# Minibinder variants against copper resistance protein NlpE

Target, copper resistance protein NlpE: MKYAYALTAMLCGFFVGCSEQKSEPLPDLPPVEIPADVYGFYSGQMPCDYCDRRIVDMDLLSDGTVLAVQTTVKGTAQVDTLRGTFVYADSIVKMDLSDKTVHWDFKRDKVGNLAYMKQGDVFRDADGMKAVMVRFYKKIKK

Starting binder: MWEEFLRRLREYIEEYKRLLEEGAPEEAKEEVRERFYEVAREFKREFRRDPYSLREADYRALDNLLIEMAELSA

The predicted pose of the binder on its target:
């Protein structure tokens, strides 16, 4: 009677991961050497369906991390900081940001800029224009 | 302010093109390119400080100049 709790079995049985084991390491992938000129600071506009302007500044760091600062403008400006990682293969930069809730892909062009991709294709707006994240030349100081 | 930044960037683009046409030494071209990106960074800092004052046309003009410099210096 009181020891045959199907309710308890439902709670534990349904949530094999209820022990918070979601912090498991990602499966190891074969290492991919990233060309050094992929790292750096990038800035440009991205499309926004619900705002007037979306400007993204992002640092692609040599440890495979990315720090992005997004500014959206609609009557007011909102600034969001997005952190995560990126990988590079086949001239595509793939990013997972904000605990993998934000996913951005970019096609790297011949001059080293990043063209935003959507659903596997390079994005083009209604005028046929790409959304290009431009790589800033790194100044050398002594 | 934004028009001033764009005017300075355009001047550096034109100077860089002239240096390419003349076959100028790499050091001279590198100096102009460095100054171009210094102004571009100032533009970005001012945008972050005051995003409301920036018109879409001015930001698009910046993007076009950045792309052009990347192509010229490739």
């Amino acid at each position: 009677m009181k020891y045959a709790y199907a309710l308890t079995a439902m709670l534990c049985g349904f949530f094999v991961g209820c022990s918070e084991q979601k912090s498991e390491p990602l499966p190891d992938l074969p290492p991919v050497e990233i060309p050094a000129d992929v790292y750096g600071f990038y800035s440009g506009q991205m499309p926004c369906d619900y705002c007037d302007r979306r400007i993204v500044d992002m640092d692609l760091l040599s440890d495979g991390t990315v720090l992005a600062v997004q500014t959206t403008v609609k009557g007011t400006a909102q600034v969001d900081t997005l952190r995560g990682t990126f990988v590079y293969a086949d001239s595509i930069v793939k990013m997972d940001l904000s605990d993998k809730t934000v996913h951005w892909d970019f096609k790297r062009d011949k001059v080293g800029n990043l063209a935003y991709m959507k659903q596997g294709d390079v994005f083009r707006d209604a005028d046929g224009m790409k959304a290009v994240m431009v790589r800033f030349y790194k100044k050398i100081k002594k | 302010m934004w028009e001033e930044f764009l005017r300075r960037l355009r001047e550096y683009i034109e100077e860089y093109k002239r240096l390419l046409e003349e076959g100028a030494p790499e050091e001279a071209k590198e100096e102009v390119r460095e100054r171009f990106y210094e102004v571009a960074r100032e533009f970005k800092r001012e945008f972050r400080r005051d995003p409301y004052s920036l018109r879409e046309a001015d930001y698009r003009a910046l993007d076009n100049l950045l792309i052009e410099m990347a192509e010229l210096s490739a």

Every structure and binding effect described here was computed rather than measured.

## Round 1: R41F

In helix 2 of the binder, R41 lay against target F136 and hydrogen-bonded to the backbone of target Y137. For R41F, the predicted outcome was a loss of affinity. The variant could not be placed reliably on the target, so its contacts were unknown, although a phenyl ring could not have supplied arginine's hydrogen bond. The starting binder remained the working design.

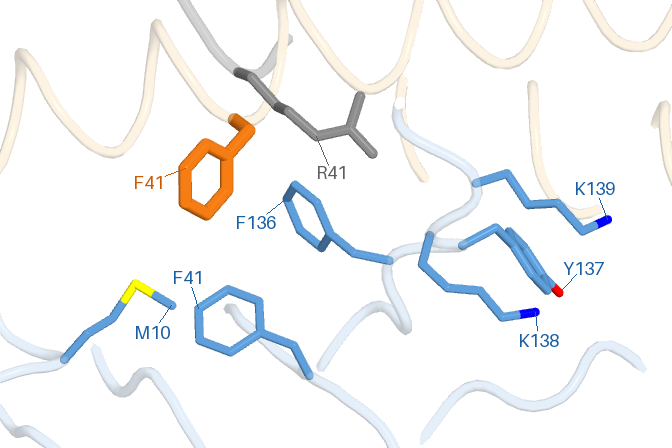
R41F near target F136 and Y137, with the old side chain in gray, the new one in orange and target residues in blue. Each close-up shows one of several predicted models, with close polar atoms joined by dashes; a bond that most other predictions lack is treated as absent in the text.

## Round 2: Y59W

Binder Y59, in helix 3, rested on the target strand residues Q45 and I55. Compared with the working design, Y59W produced looser predicted binding and was dropped.

Tryptophan kept Q45 but lost I55, and binder R41 lost its hydrogen bond to the target backbone. New contacts, from binder P51 to target V73 and from binder R60 to target D127, did not compensate. The larger ring probably fitted this strand surface less well.

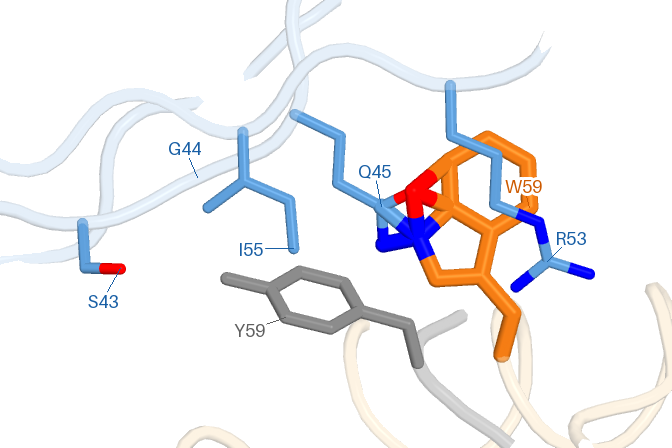
Y59W beside target Q45, R53 and I55.

## Round 3: Y37N

The ring of binder Y37, in helix 2, lay against the target loop residues F136 and Y137. The binder bearing Y37N was predicted to stick far worse than the working design, so tyrosine stayed. No dependable pose emerged, but a small polar amide was presumably a poor substitute for a broad ring beside aromatic partners.

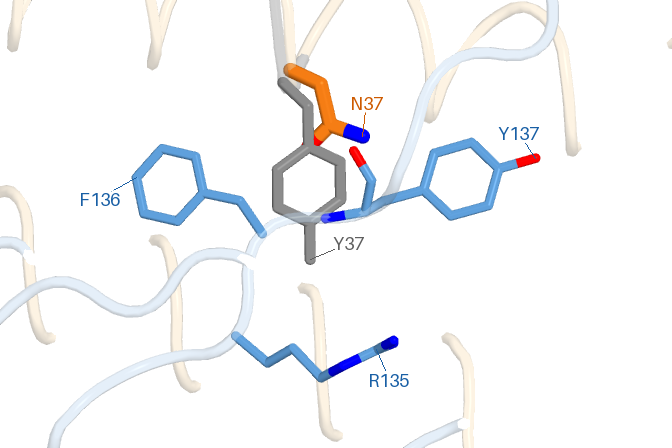
Y37N, overlaid on the earlier design's pose, with target R135, F136 and Y137.

## Round 4: Y52L

Binder Y52, in the loop between helices 2 and 3, touched target G75 and T76. Introducing Y52L gave much tighter predicted binding, and this variant became the working design.

Leucine kept T76 and exchanged G75 for target V73 and A77, while binder K44 gained a salt bridge to target D57. An aliphatic side chain seemed to nestle among these small residues more readily than tyrosine's rigid ring.

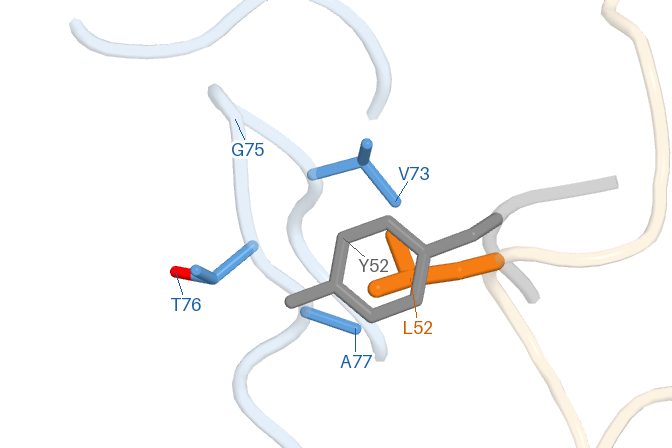
Y52L with target V73, G75, T76 and A77.

## Round 5: Y37W and L52V

Binder Y37 faced target F136 and Y137 from helix 2, while L52 met target V73, T76 and A77 from the loop. The variant combining Y37W and L52V was predicted to be strongly affinity-enhancing, and both mutations entered the working design.

Tryptophan kept its aromatic partners and also reached target V134, and binder I67 gained contact with target V132 and V134. Valine retained T76 and A77 but gave up V73. The indole's wider nonpolar face offered a plausible explanation, but neither mutation was tried alone, so the gain belonged to the pair.

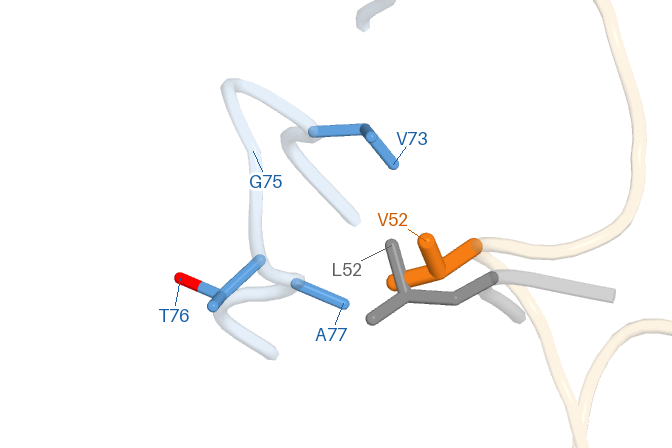
L52V with target V73, G75, T76 and A77.

## Round 6: E56A

Binder E56, in helix 3, leaned against target R53. The E56A mutation did not appreciably alter predicted affinity and was not kept. Alanine still touched R53, which suggested that glutamate's charge added little here despite the neighboring arginine.

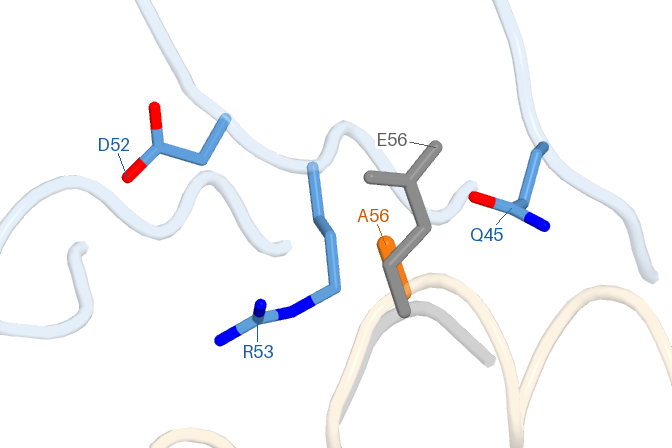
E56A near target Q45, D52 and R53.

## Round 7: W37I

From helix 2, binder W37 spanned target V134, F136 and Y137. For W37I, the predicted outcome was a large loss of affinity, and tryptophan was retained.

Isoleucine reached only F136. Binder E30 lost its hold on target Y137 and K139, and binder K44 settled against target S43 but lost its salt bridge to D57. Hydrophobicity alone was apparently insufficient, since a compact, branched side chain could not cover the same surface as a flat ring.

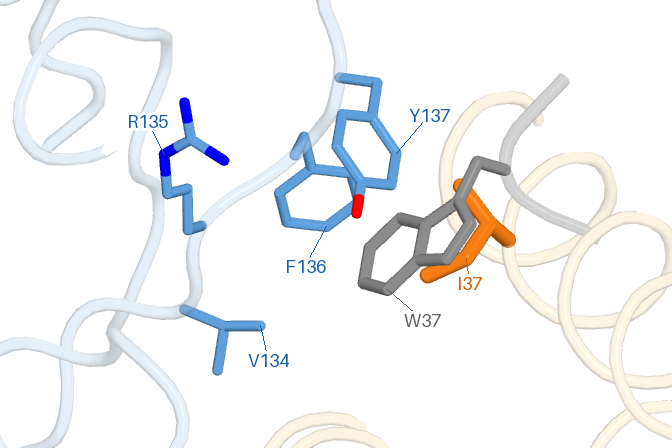
W37I with target V134, F136 and Y137.

## Round 8: K44R

Binder K44, in helix 2, hydrogen-bonded to target S43, paired with D57 and lay against F136. Relative to the working design, K44R produced looser computed binding and was set aside.

Arginine reproduced all of these interactions, but binder E30, V52 and E56 lost contact with target K139, A77 and R53, respectively. Accommodating the bulkier guanidinium group may have shifted the binder, so that even a charge-preserving substitution carried a cost.

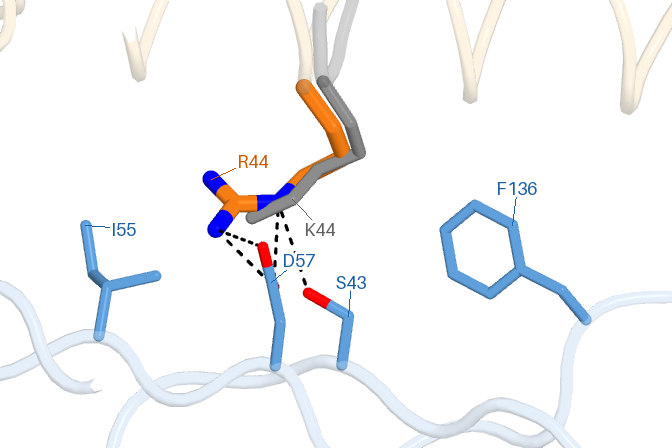
K44R among target S43, I55, D57 and F136.

## Round 9: W37D

This round put aspartate in helix 2 where binder W37 covered target V134, F136 and Y137. The binder bearing W37D was modelled as sticking far worse than the working design and was discarded.

Aspartate touched Y137 and hydrogen-bonded to its backbone, but left V134 and F136. Binder R33 and E34 found new contacts, while others disappeared, including the salt bridge from binder K44 to target D57. The added hydrogen bonds probably could not repay the lost aromatic packing.

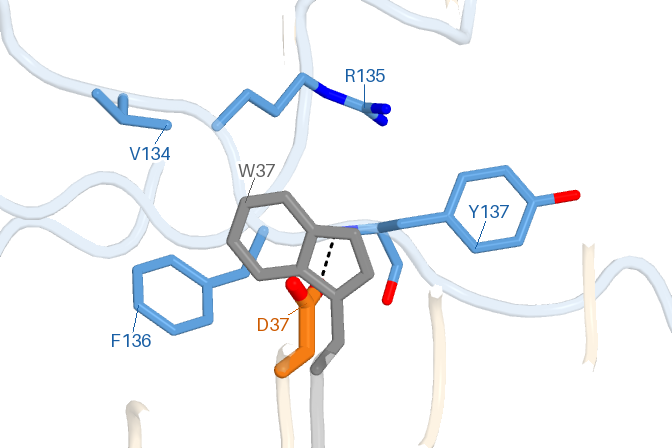
W37D with target V134, R135, F136 and Y137.

## Round 10: E30F

Binder E30, in helix 2, hydrogen-bonded to target Y137 and touched K139. Introducing E30F gave looser predicted binding, so glutamate stayed.

Phenylalanine lay against Y137 without the hydrogen bond or the K139 contact, and binder R33 no longer touched Y137. The ring may simply have displaced existing interactions with a less useful one.

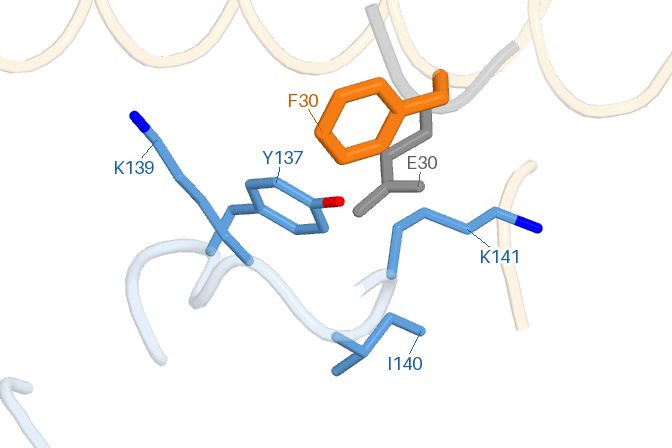
E30F near target Y137 and K139.

## Round 11: P51Q

The binder's loop residue P51 sat against target T71 and A77. Variant P51Q was predicted to be affinity-lowering and was not carried forward.

Glutamine kept the same partners, but neighboring binder V52 lost target A77. Because proline restricts backbone rotation, it may have held the loop in a shape suited to the target.

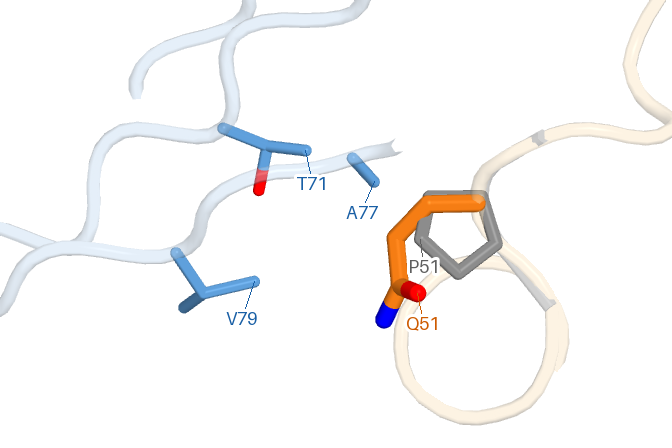
P51Q with target T71, A77 and V79.

## Round 12: L66F

Binder L66, in helix 3, contacted target V134 and F136. The L66F mutation left computed affinity about the same, and the working design kept leucine.

Phenylalanine met the same residues, while binder Y59 lost a hydrogen bond to target S43 and binder I67 lost touch with target V132. The site seemed to tolerate a larger hydrophobic group without rewarding it.

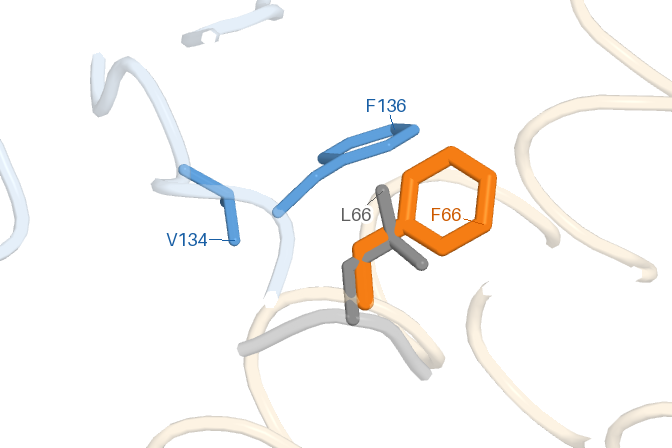
L66F beside target V134 and F136.

## Round 13: W37Y and F47N

In helix 2 of the binder, W37 covered target V134, F136 and Y137, and F47 rested on target I55 and T71. For W37Y with F47N, the predicted outcome was a large loss of affinity, and neither was kept.

Tyrosine no longer reached V134, and asparagine only grazed I55. Contacts rearranged elsewhere too, with binder E56 moving from target R53 to Q45. Reduced nonpolar coverage at both sites was a likely cause, but each mutation's share could not be separated.

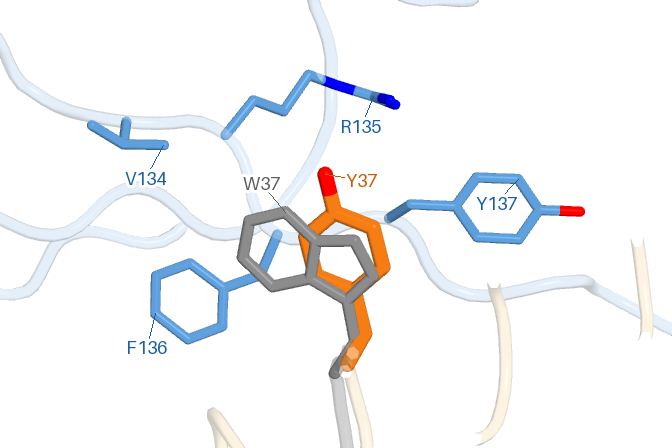
W37Y with target V134, F136 and Y137.

## Round 14: E27D and I67L

Binder E27, in helix 2, had no lasting contact with the target, whereas I67, in helix 3, touched target V132 and V134. Together, E27D and I67L produced predicted binding roughly equivalent to that of the working design, which stayed unchanged.

Aspartate likewise found no stable partner, and leucine met the same valines. Both conservative mutations appeared to preserve the local chemistry.

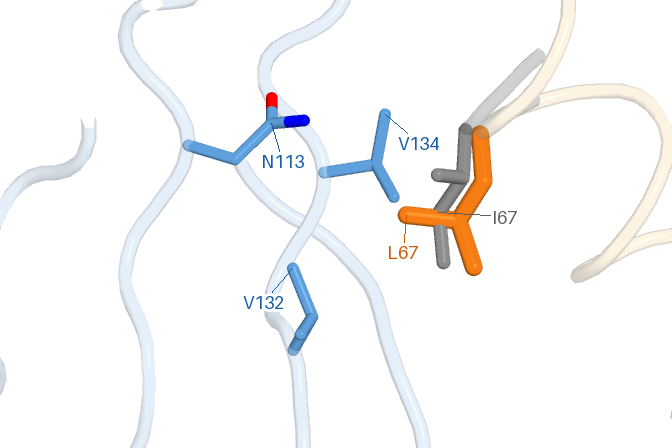
I67L near target N113, V132 and V134.

## Round 15: E30D and V52M

Binder E30 reached from helix 2 to hydrogen-bond with target Y137 and touch K139, while V52 in the binder's loop met target T76 and A77. The binder bearing E30D and V52M was expected to stick about as well as the working design, and the pair was not adopted.

The shorter aspartate only brushed Y137, whereas methionine added target V73 to valine's partners. A loss and a gain may have cancelled, or both mutations may have mattered little.

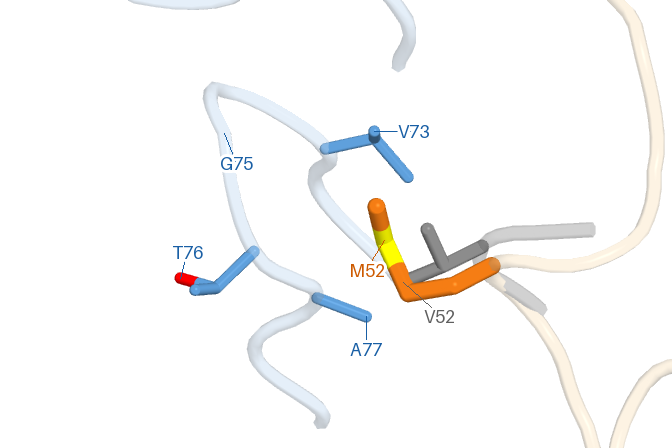
V52M with target V73, G75, T76 and A77.

## Round 16: L54I

The binder's loop residue L54 hydrogen-bonded to target R53 through its backbone. Introducing L54I gave tighter predicted binding, and the mutation joined the working design.

The backbone bond persisted, while binder E56 lost contact with R53 and binder Y59 lost its hydrogen bond to target S43. These contacts did not explain the improvement. Isoleucine branches close to the backbone and might have steadied the loop.

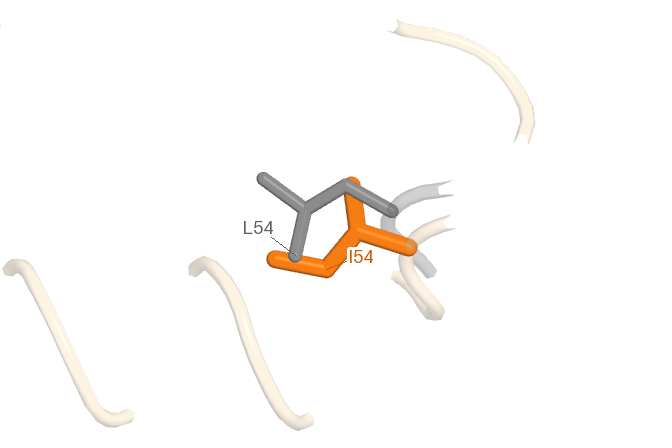
L54I, with no target residue near enough to be drawn.

## Round 17: A70V

Binder A70, in helix 3, made only glancing contact with target V111 and N113. The A70V mutation left predicted affinity essentially unchanged and was not kept.

Valine sat more fully against V111, while binder R33 lost contact with target Y137. Extra nonpolar bulk here apparently offered no net benefit.

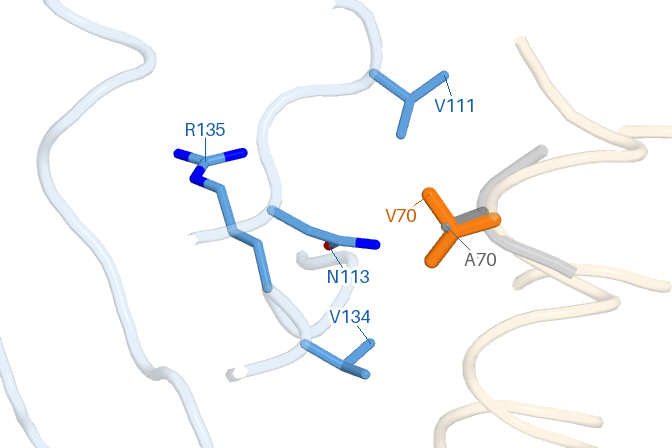
A70V near target V111, N113 and V134.

## The final design

The best design overall was the working design from round 16. It differed from the starting binder by Y37W, Y52V and L54I, and was predicted to bind far more tightly, with a confidently modelled interface.

Final binder: MWEEFLRRLREYIEEYKRLLEEGAPEEAKEEVRERFWEVAREFKREFRRDPVSIREADYRALDNLLIEMAELSA

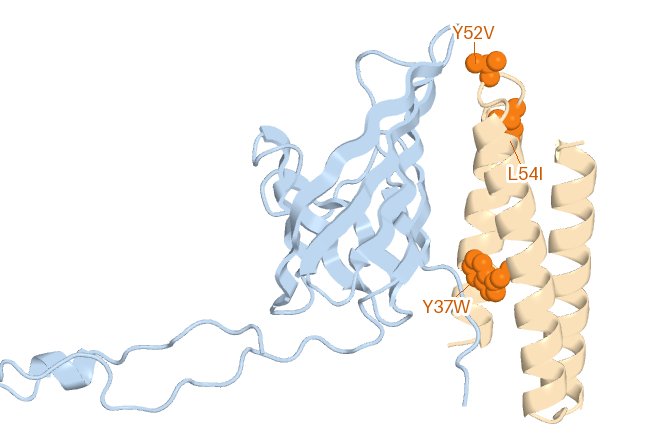
The whole final complex, with the target in pale blue, the binder in pale orange and the side chains of Y37W, Y52V and L54I as orange spheres.

## What this target wanted from a binder

The predictions favored broad coverage of target V134, F136 and Y137 by a large aromatic side chain at binder position 37, with tryptophan in the best design. Nonpolar binder residues at 66 and 67 adjoined this patch and tolerated similar replacements. On the target's strands, binder F47 and Y59 covered I55. Tyrosine was preferred to tryptophan at 59, while F47 was never changed alone.

The favored polar residues on the binder were arginine at 41 for the backbone of target Y137, lysine at 44 for target S43 and D57, and an acidic residue at 30 near Y137. In the binder's loop, the predictions favored proline at 51, an aliphatic side chain at 52 against target T76 and A77, and isoleucine at 54.

Above all, the predictions argued against smaller, nonaromatic residues at binder position 37, whether polar or hydrophobic, and against tyrosine at 52. They also disfavored phenylalanine at 30 or 41, arginine at 44, glutamine at 51, and the combination of W37Y with F47N.